The target is a resolvase domain-containing protein from Enterobacteriaceae.

Target sequence: MNVRIYCRASTEGQHADRALTSLREFSKLKGWQIAGEYIENASGAKLERIELMRLLSEAQPGDLLLVEAIDRLSRLEHSAWVELKDTLNRKGLIIVSMDLPTSWQMVEMAGNDLTSGILRAVNAMLIDILATMARQDYETRRKRPTARHRAG

Starting minibinder sequence: SREELRRLFREMQRLAAQMLQELKEVARRRKGSEESKKEKERIAEKYARKLRRKPRKFYRLASQ

Backbone model:
């Protein structure tokens, strides 16, 4: 299995190395070959997807897209998230997230089994739901903390 | 409510984990047989149906 690691640098910058180390260790424990590492710049708003686009251009069918948490991908607007999922599906890429154990357990189970199509569909569904929850949590935090900062 | 949404997600995640456990048990018991293959398909379809109904409820609640 080839894996492509995607990280977003936080505003604290230095923590990107910890995320990358965790993802590397996880990949080694699973016996996955790391085919690429992509670290997105947290400071650029819309430009923060440059490394994701590089990942998509370099990826091969069957590659895993590995993240620490789905919210690393799900800051996209809903329509952009839908487009990303469609692109991943057309390219034969599979999302795996450390915060969703079933995502990598289903990959390990799928093999070339006749149930693999159903397993992939269930995995895609759970990822989409988790992304929706992460998006709503982001919207809630933005409103409440931002309301206090608006007082300036 | 946010708590209700999180509870529903955890239910769906639990069902997916149960499906994987059942599939794993069938695979260990009768590796590679045609009967094992059919049983795996029935298990996967059973849980897919259970999970399919819950995402509709999730998105309905999330849109409120």
């Amino acid at each position: 299995m080839n894996v492509r690691i995607y990280c977003r640098a936080s505003t604290e910058g230095q923590h990107a190395d910890r995320a990358l180390t965790s993802l590397r260790e996880f990949s080694k424990l699973k016996g996955w070959q790391i085919a690429g590492e992509y670290i997105e710049n947290a400071s650029g708003a819309k430009l923060e997807r440059i490394e994701l686009m590089r990942l998509l251009s370099e990826a091969q069918p069957g590659d895993l897209l590995l993240v620490e948490a789905i919210d690393r991908l799900s800051r996209l607007e809903h329509s952009a998230w839908v487009e990303l999922k469609d692109t991943l599906n057309r390219k034969g890429l599979i999302i795996v997230s450390m915060d969703l154990p079933t995502s990598w357990q289903m990959v390990e189970m799928a093999g070339n089994d006749l149930t693999s199509g159903i397993l992939r569909a269930v995995n895609a569904m759970l990822i989409d739901i988790l992304a929706t929850m992460a998006r709503q949590d982001y919207e809630t935090r933005r409103k409440r903390p931002t309301a206090r900062h608006r007082a300036g | 409510s946010r708590e209700e949404l999180r509870r529903l997600f955890r239910e769906m995640q639990r069902l997916a984990a149960q499906m994987l456990q059942e599939l794993k048990e069938v695979a260990r018991r009768r590796k590679g047989s045609e009967e094992s293959k059919k049983e795996k398909e029935r298990i996967a379809e059973k849980y897919a149906r259970k999970l399919r109904r819950k995402p509709r409820k999730f998105y309905r609640l999330a849109s409120q």

All structures and binding effects described here are computed, and only experiments could confirm them.

## Trial 1: positions 24 and 41

Consider K24->S/E41->R in the binder. Predicted affinity is neither raised nor lowered relative to the baseline, the best design so far, which remains the starting sequence. Shortening K24 leaves only a glancing contact with target M109, while R41 rests against target L114 as E41 did. Neither original charge appears essential.

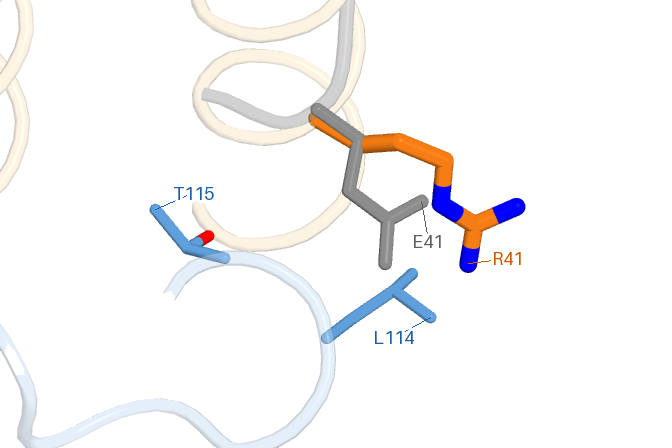
E41->R near target L114 and T115, with the old side chain gray, the new one orange and target residues blue. The close-ups each come from a single predicted structure, whose polar contacts are dashed; the text follows the consensus of the predictions, so the two can differ.

## Trial 2: positions 16 and 31

The variant A16->F/K31->P is predicted to enhance affinity and becomes the baseline. On the binder's first helix, A16 hardly reaches the target, whereas F16 lies against target T102, M106, L119, V122, N123 and L126. Loop position 31 makes no lasting contact before or after. Filling this largely nonpolar patch is the likelier explanation, although the edits are not tested separately.

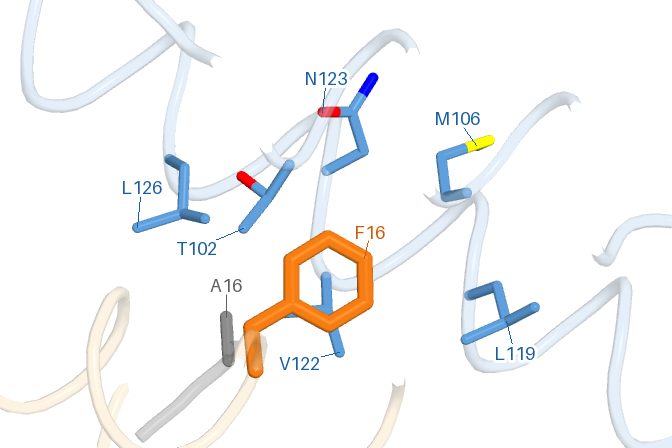
A16->F among target T102, M106, L119, V122, N123 and L126.

## Trial 3: positions 8, 9, 24 and 62

L8->Q/F9->L/K24->W/A62->T probably impairs binding severely, and no reliable complex is predicted. In the baseline, binder F9 covers target L100, L126, I129, L130 and M133, with binder L8 also meeting I129. Positions 24 and 62 are peripheral. A smaller residue at 9 beside a polar one at 8 may leave this hydrophobic surface poorly covered.

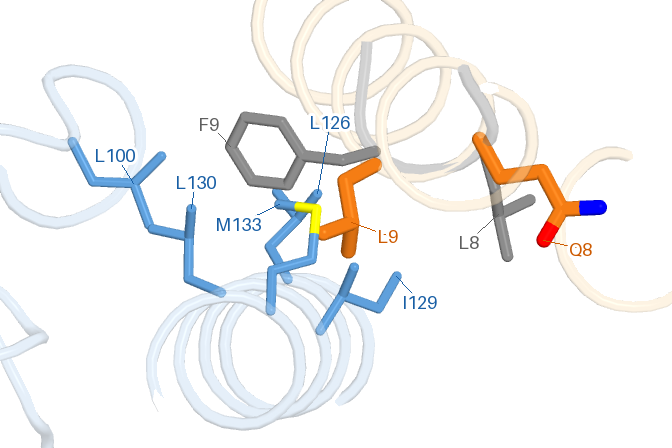
F9->L/L8->Q laid onto the earlier pose, with target L100, L126, I129, L130 and M133.

## Trial 4: positions 16, 55, 58 and 62

After F16->L/P55->A/F58->Y/A62->K, the binder is expected to hold the target more loosely than the baseline does. L16 loses the ring's contacts with target M106 and L126, while A55 still meets target M125. Y58 adds hydrogen bonds to target D128 and T132, and K62 forms a salt bridge with D128 but approaches the like-charged target K85. The polar gains may not repay that repulsion and the reduced packing.

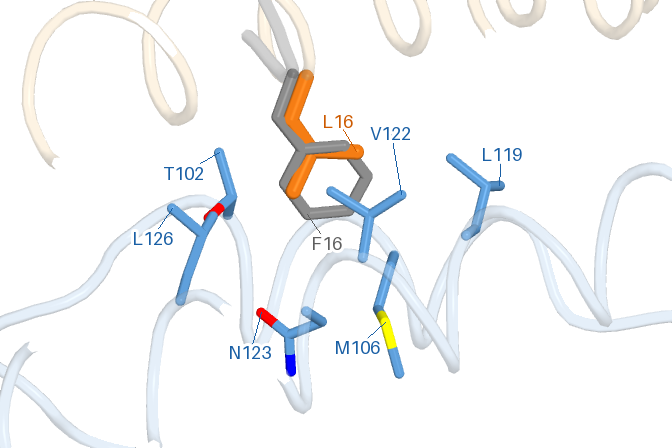
F16->L with target T102, M106, L119, V122, N123 and L126.

## Trial 5: positions 9, 17, 19 and 58

F9->W/A17->V/M19->W/F58->N likely disfavors complex formation strongly, leaving the binder without a credible modelled placement. Tryptophans may crowd the site of binder F9 and the contact between binder M19 and target L119. Asparagine also removes the second helix's F58 ring from target M125, D128, I129 and T132. No single edit can be blamed.

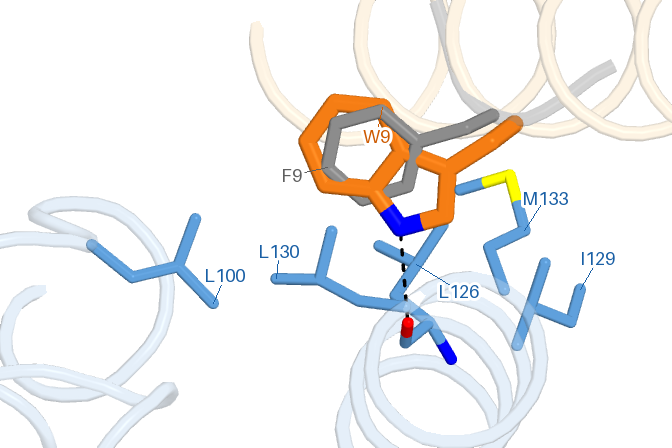
F9->W near target L100, L126, I129, L130 and M133.

## Trial 6: position 58

Consider F58->M alone. Predicted affinity falls far below the baseline. Methionine retains target I129 but gives up target M125, D128 and T132, and binder L8 and F9 lose their own contacts with I129. A salt bridge from binder R6 to target D137 appears without rescuing the design. Hydrophobicity alone thus seems insufficient at 58, where a broad, rigid ring may steady the surrounding interface.

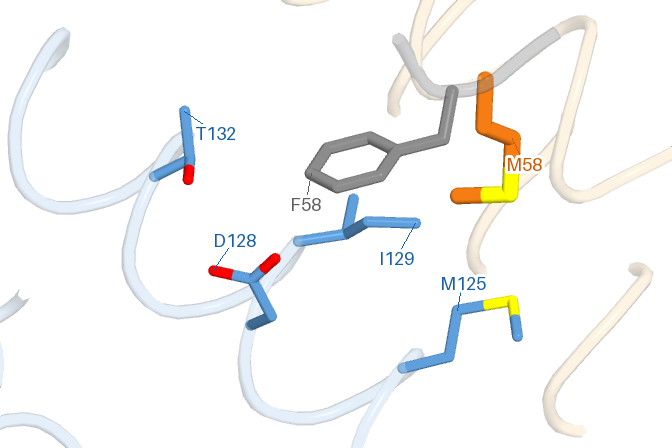
F58->M beside target M125, D128, I129 and T132.

## Trial 7: positions 2, 9, 12 and 20

R2->Y/F9->M/M12->I/L20->N is predicted to be affinity-neutral, so the baseline stands. M9 preserves the phenylalanine's contacts except target L100, and I12 adds target L126 to M125. Y2 trades a salt bridge with target D137 for packing against M133. N20 leaves target T102, Q105, M106 and L119 for M109. Gains and losses may cancel, with the helix still presenting nonpolar side chains at 9 and 12.

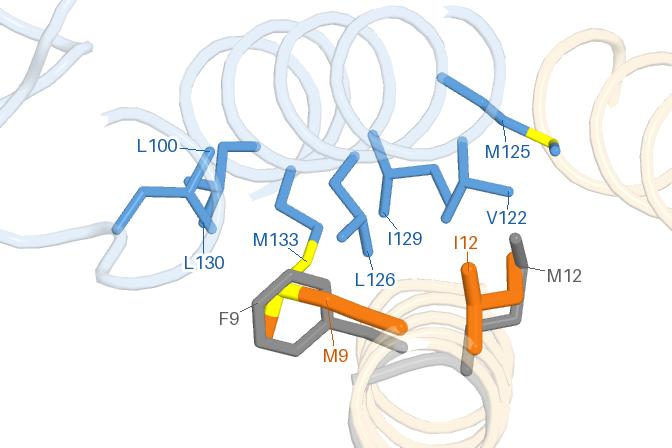
F9->M/M12->I with target L100, V122, M125, L126, I129, L130 and M133.

## Trial 8: positions 12 and 16

M12->R/F16->W probably impairs binding. W16 gains target Q105 and a hydrogen bond to the target L119 backbone but loses N123 and L126, while binder L20 loses target T102 and M106. R12 places a charged side chain against the nonpolar target M125 and L126. Either that mismatch or crowding by the larger ring could explain the predicted decline.

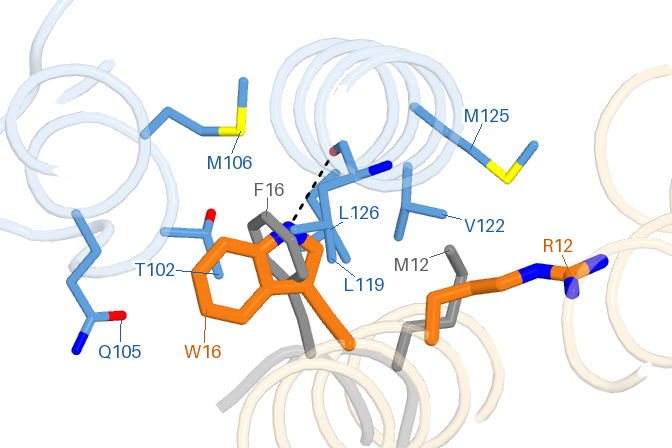
F16->W/M12->R with target T102, Q105, M106, L119, V122, M125 and L126.

## Trial 9: position 16

After F16->M, the modelled binder holds on about as tightly as the baseline, which keeps F16. Methionine reaches the same target residues, including the M106 and L126 that leucine missed. Unlike position 58, this site seems to need nonpolar reach more than aromaticity.

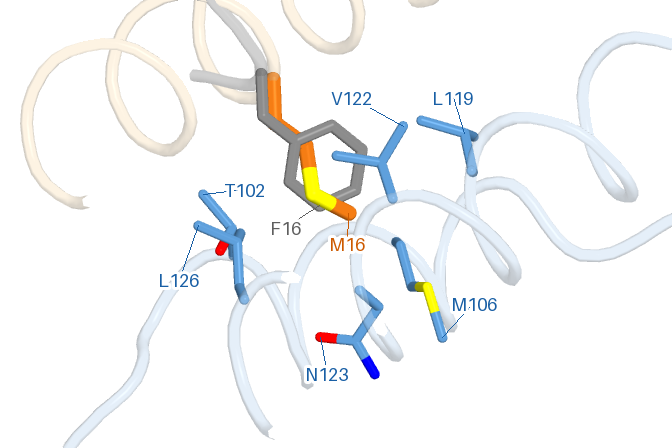
F16->M among target T102, M106, L119, V122, N123 and L126.

## Trial 10: positions 17 and 58

A17->M/F58->I is predicted to disfavor complex formation strongly. M17 extends to target T102 and Q105, where alanine only brushed T102, but binder L20 loses T102. I58 keeps only target I129, just as M58 did. That parallel points to loss of the ring as the main cost, although M17 may contribute.

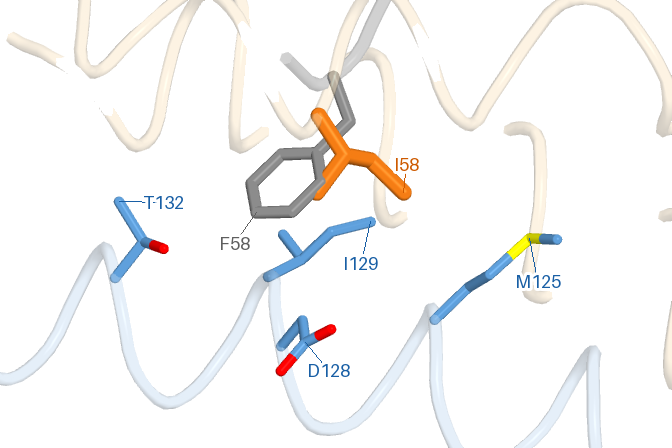
F58->I beside target M125, D128, I129 and T132.

## Trial 11: positions 23 and 44

Consider L23->Q/A44->M, which lowers predicted affinity relative to the baseline. Q23 leaves target T115 and L119 for M109. From the second helix, M44 keeps T115 and extends to target I118 and L119. Farther away, binder L5, L8 and M12 lose contacts, suggesting that the added bulk or the polar replacement shifts how the binder sits.

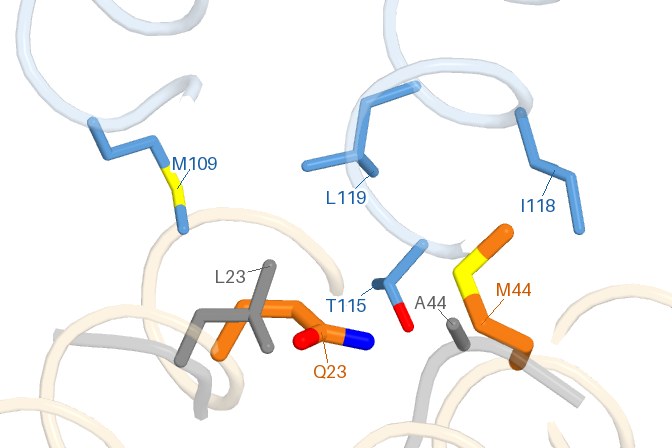
A44->M/L23->Q near target M109, T115, I118 and L119.

## Trial 12: positions 9, 12, 40 and 44

F9->Y/M12->F/K40->Q/A44->W is predicted to reduce affinity sharply and yields no dependable bound structure. Tyrosine would bring a hydroxyl into the nonpolar surroundings of binder F9. Large rings also replace binder M12, beside target M125, and binder A44, beside target T115, which K40 only grazes. Overcrowding is plausible but cannot be confirmed.

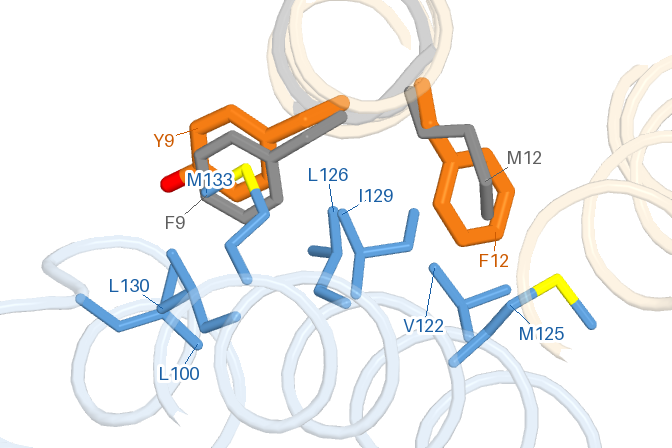
F9->Y/M12->F with target L100, V122, M125, L126, I129, L130 and M133.

## Trial 13: positions 5, 9, 16 and 19

L5->F/F9->A/F16->R/M19->R probably impairs binding greatly, and the predicted complex is too uncertain to interpret. Alanine strips away the side chain that covered target I129 and L130, and arginines introduce charge where binder F16 and M19 met target L119. A new ring at 5, near target M133, seems unable to compensate.

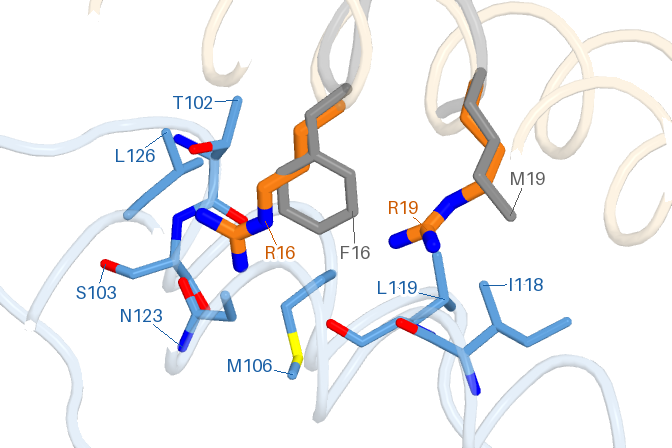
F16->R/M19->R laid onto the earlier pose, with target T102, S103, M106, I118, L119, N123 and L126.

## Trial 14: positions 9, 23, 41 and 58

After F9->E/L23->Y/E41->W/F58->L, the binder is expected to hold on far more loosely, with no trustworthy docked arrangement. Glutamate would face the hydrocarbon side chains of target L100, I129 and L130, while leucine removes the ring at 58. Either could be costly, so little can be inferred about the bulkier residues at 23 and 41, near target T115.

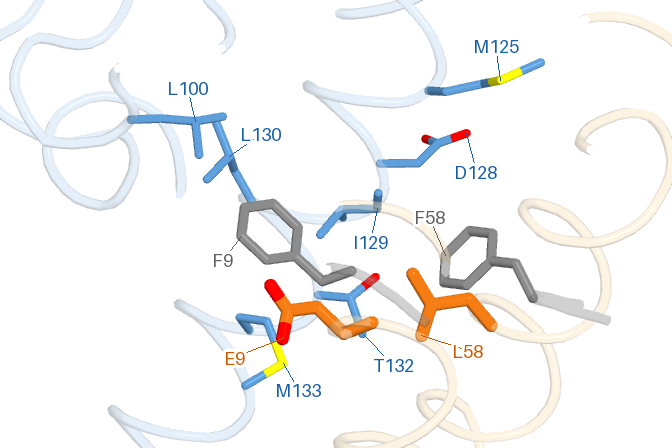
F9->E/F58->L with target L100, M125, D128, I129, L130, T132 and M133.

## Trial 15: position 5

L5->Q likely favors complex formation, and this prediction makes it the new baseline. Leucine lay against target M133, whereas glutamine only skims M133 and Q136. Binder R2 gains contact with target Q136 and a hydrogen bond to T140, and binder Q13 meets target L100, although binder L8, M12 and A44 lose contacts. A polar residue at this edge may let the helix settle more favorably.

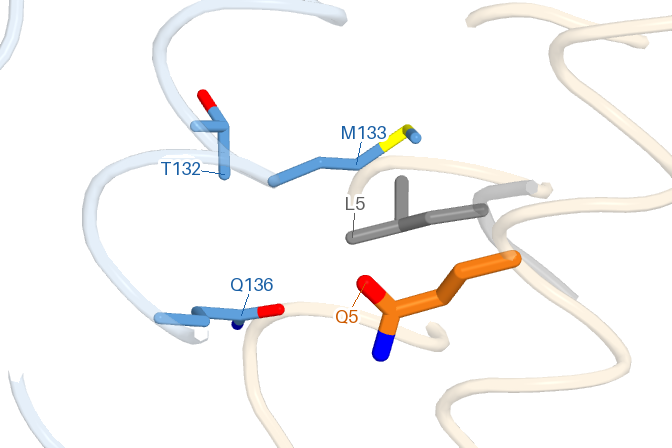
L5->Q near target T132, M133 and Q136.

## Trial 16: positions 12 and 53

Consider M12->A/R53->A. Predicted affinity drops below the baseline. Binder M12, now resting on target I129, shrinks to a methyl group that scarcely reaches target L126. Binder Y59 also loses I129, and R2 loses its hydrogen bond to target T140. Since position 53 makes no persistent contact in either form, a gap at 12 is the likelier cause.

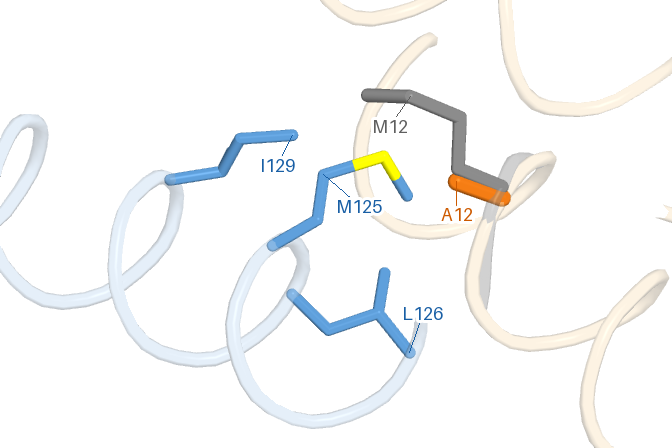
M12->A beside target M125, L126 and I129.

## Trial 17: positions 17, 23, 51 and 55

A17->T/L23->M/L51->I/P55->K is predicted to enhance affinity and becomes the baseline. T17 forms a hydrogen bond with target Q105, M23 keeps target L119 while exchanging T115 for D113, and I51 preserves contact with target V122. K55 adds target I129 to M125, presumably through its aliphatic stem, and removing proline may regularize the second helix. The contributions cannot be separated.

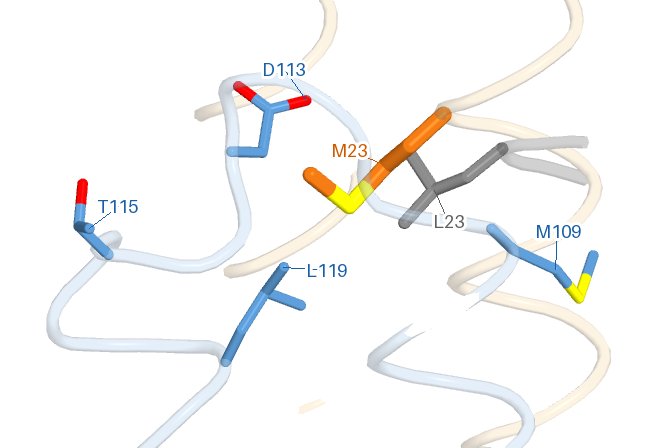
L23->M near target M109, D113, T115 and L119.

## The resulting design and the target's preferences

The best design carries L5->Q/A16->F/A17->T/L23->M/L51->I/K31->P/P55->K. It is predicted to bind far better than the starting design, through a confidently modelled interface.

Final sequence: SREEQRRLFREMQRLFTQMLQEMKEVARRRPGSEESKKEKERIAEKYARKIRRKKRKFYRLASQ

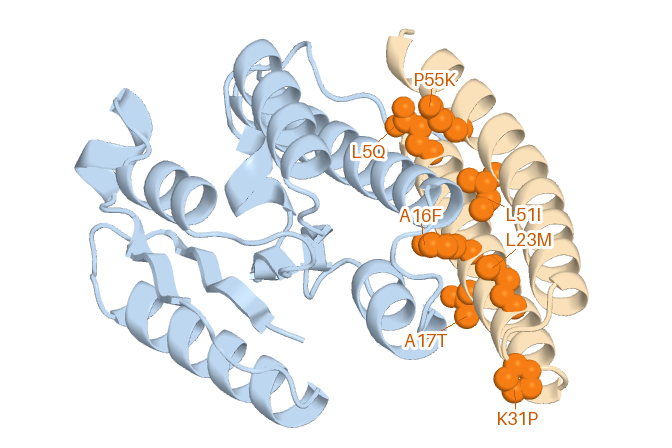
The final complex, with the target pale blue, the binder pale orange and side chains that differ from the start as orange spheres.

The predictions favor a binder that covers the target's hydrophobic helical surface from positions 9, 16 and 58. Position 9 suits phenylalanine against target L100, L126, I129, L130 and M133, with methionine tolerated in one combination. Position 16 suits phenylalanine or methionine, reaching target M106, V122 and L126. Position 58 appears to need an aromatic ring over target I129 and T132, and phenylalanine is the best-supported choice.

Medium-sized nonpolar side chains at binder positions 12, 23 and 51 support this core. The rim accommodates polar residues: binder Q5 is favored, T17 bonds to target Q105, R2 and R6 pair with target D137, and K40 pairs with target D113. The predictions argue most clearly against losing the ring at 58. Variants that put charge or alanine into the hydrophobic core, or add several bulky side chains together, also fare poorly, and extra hydrogen bonds do not reliably offset lost packing.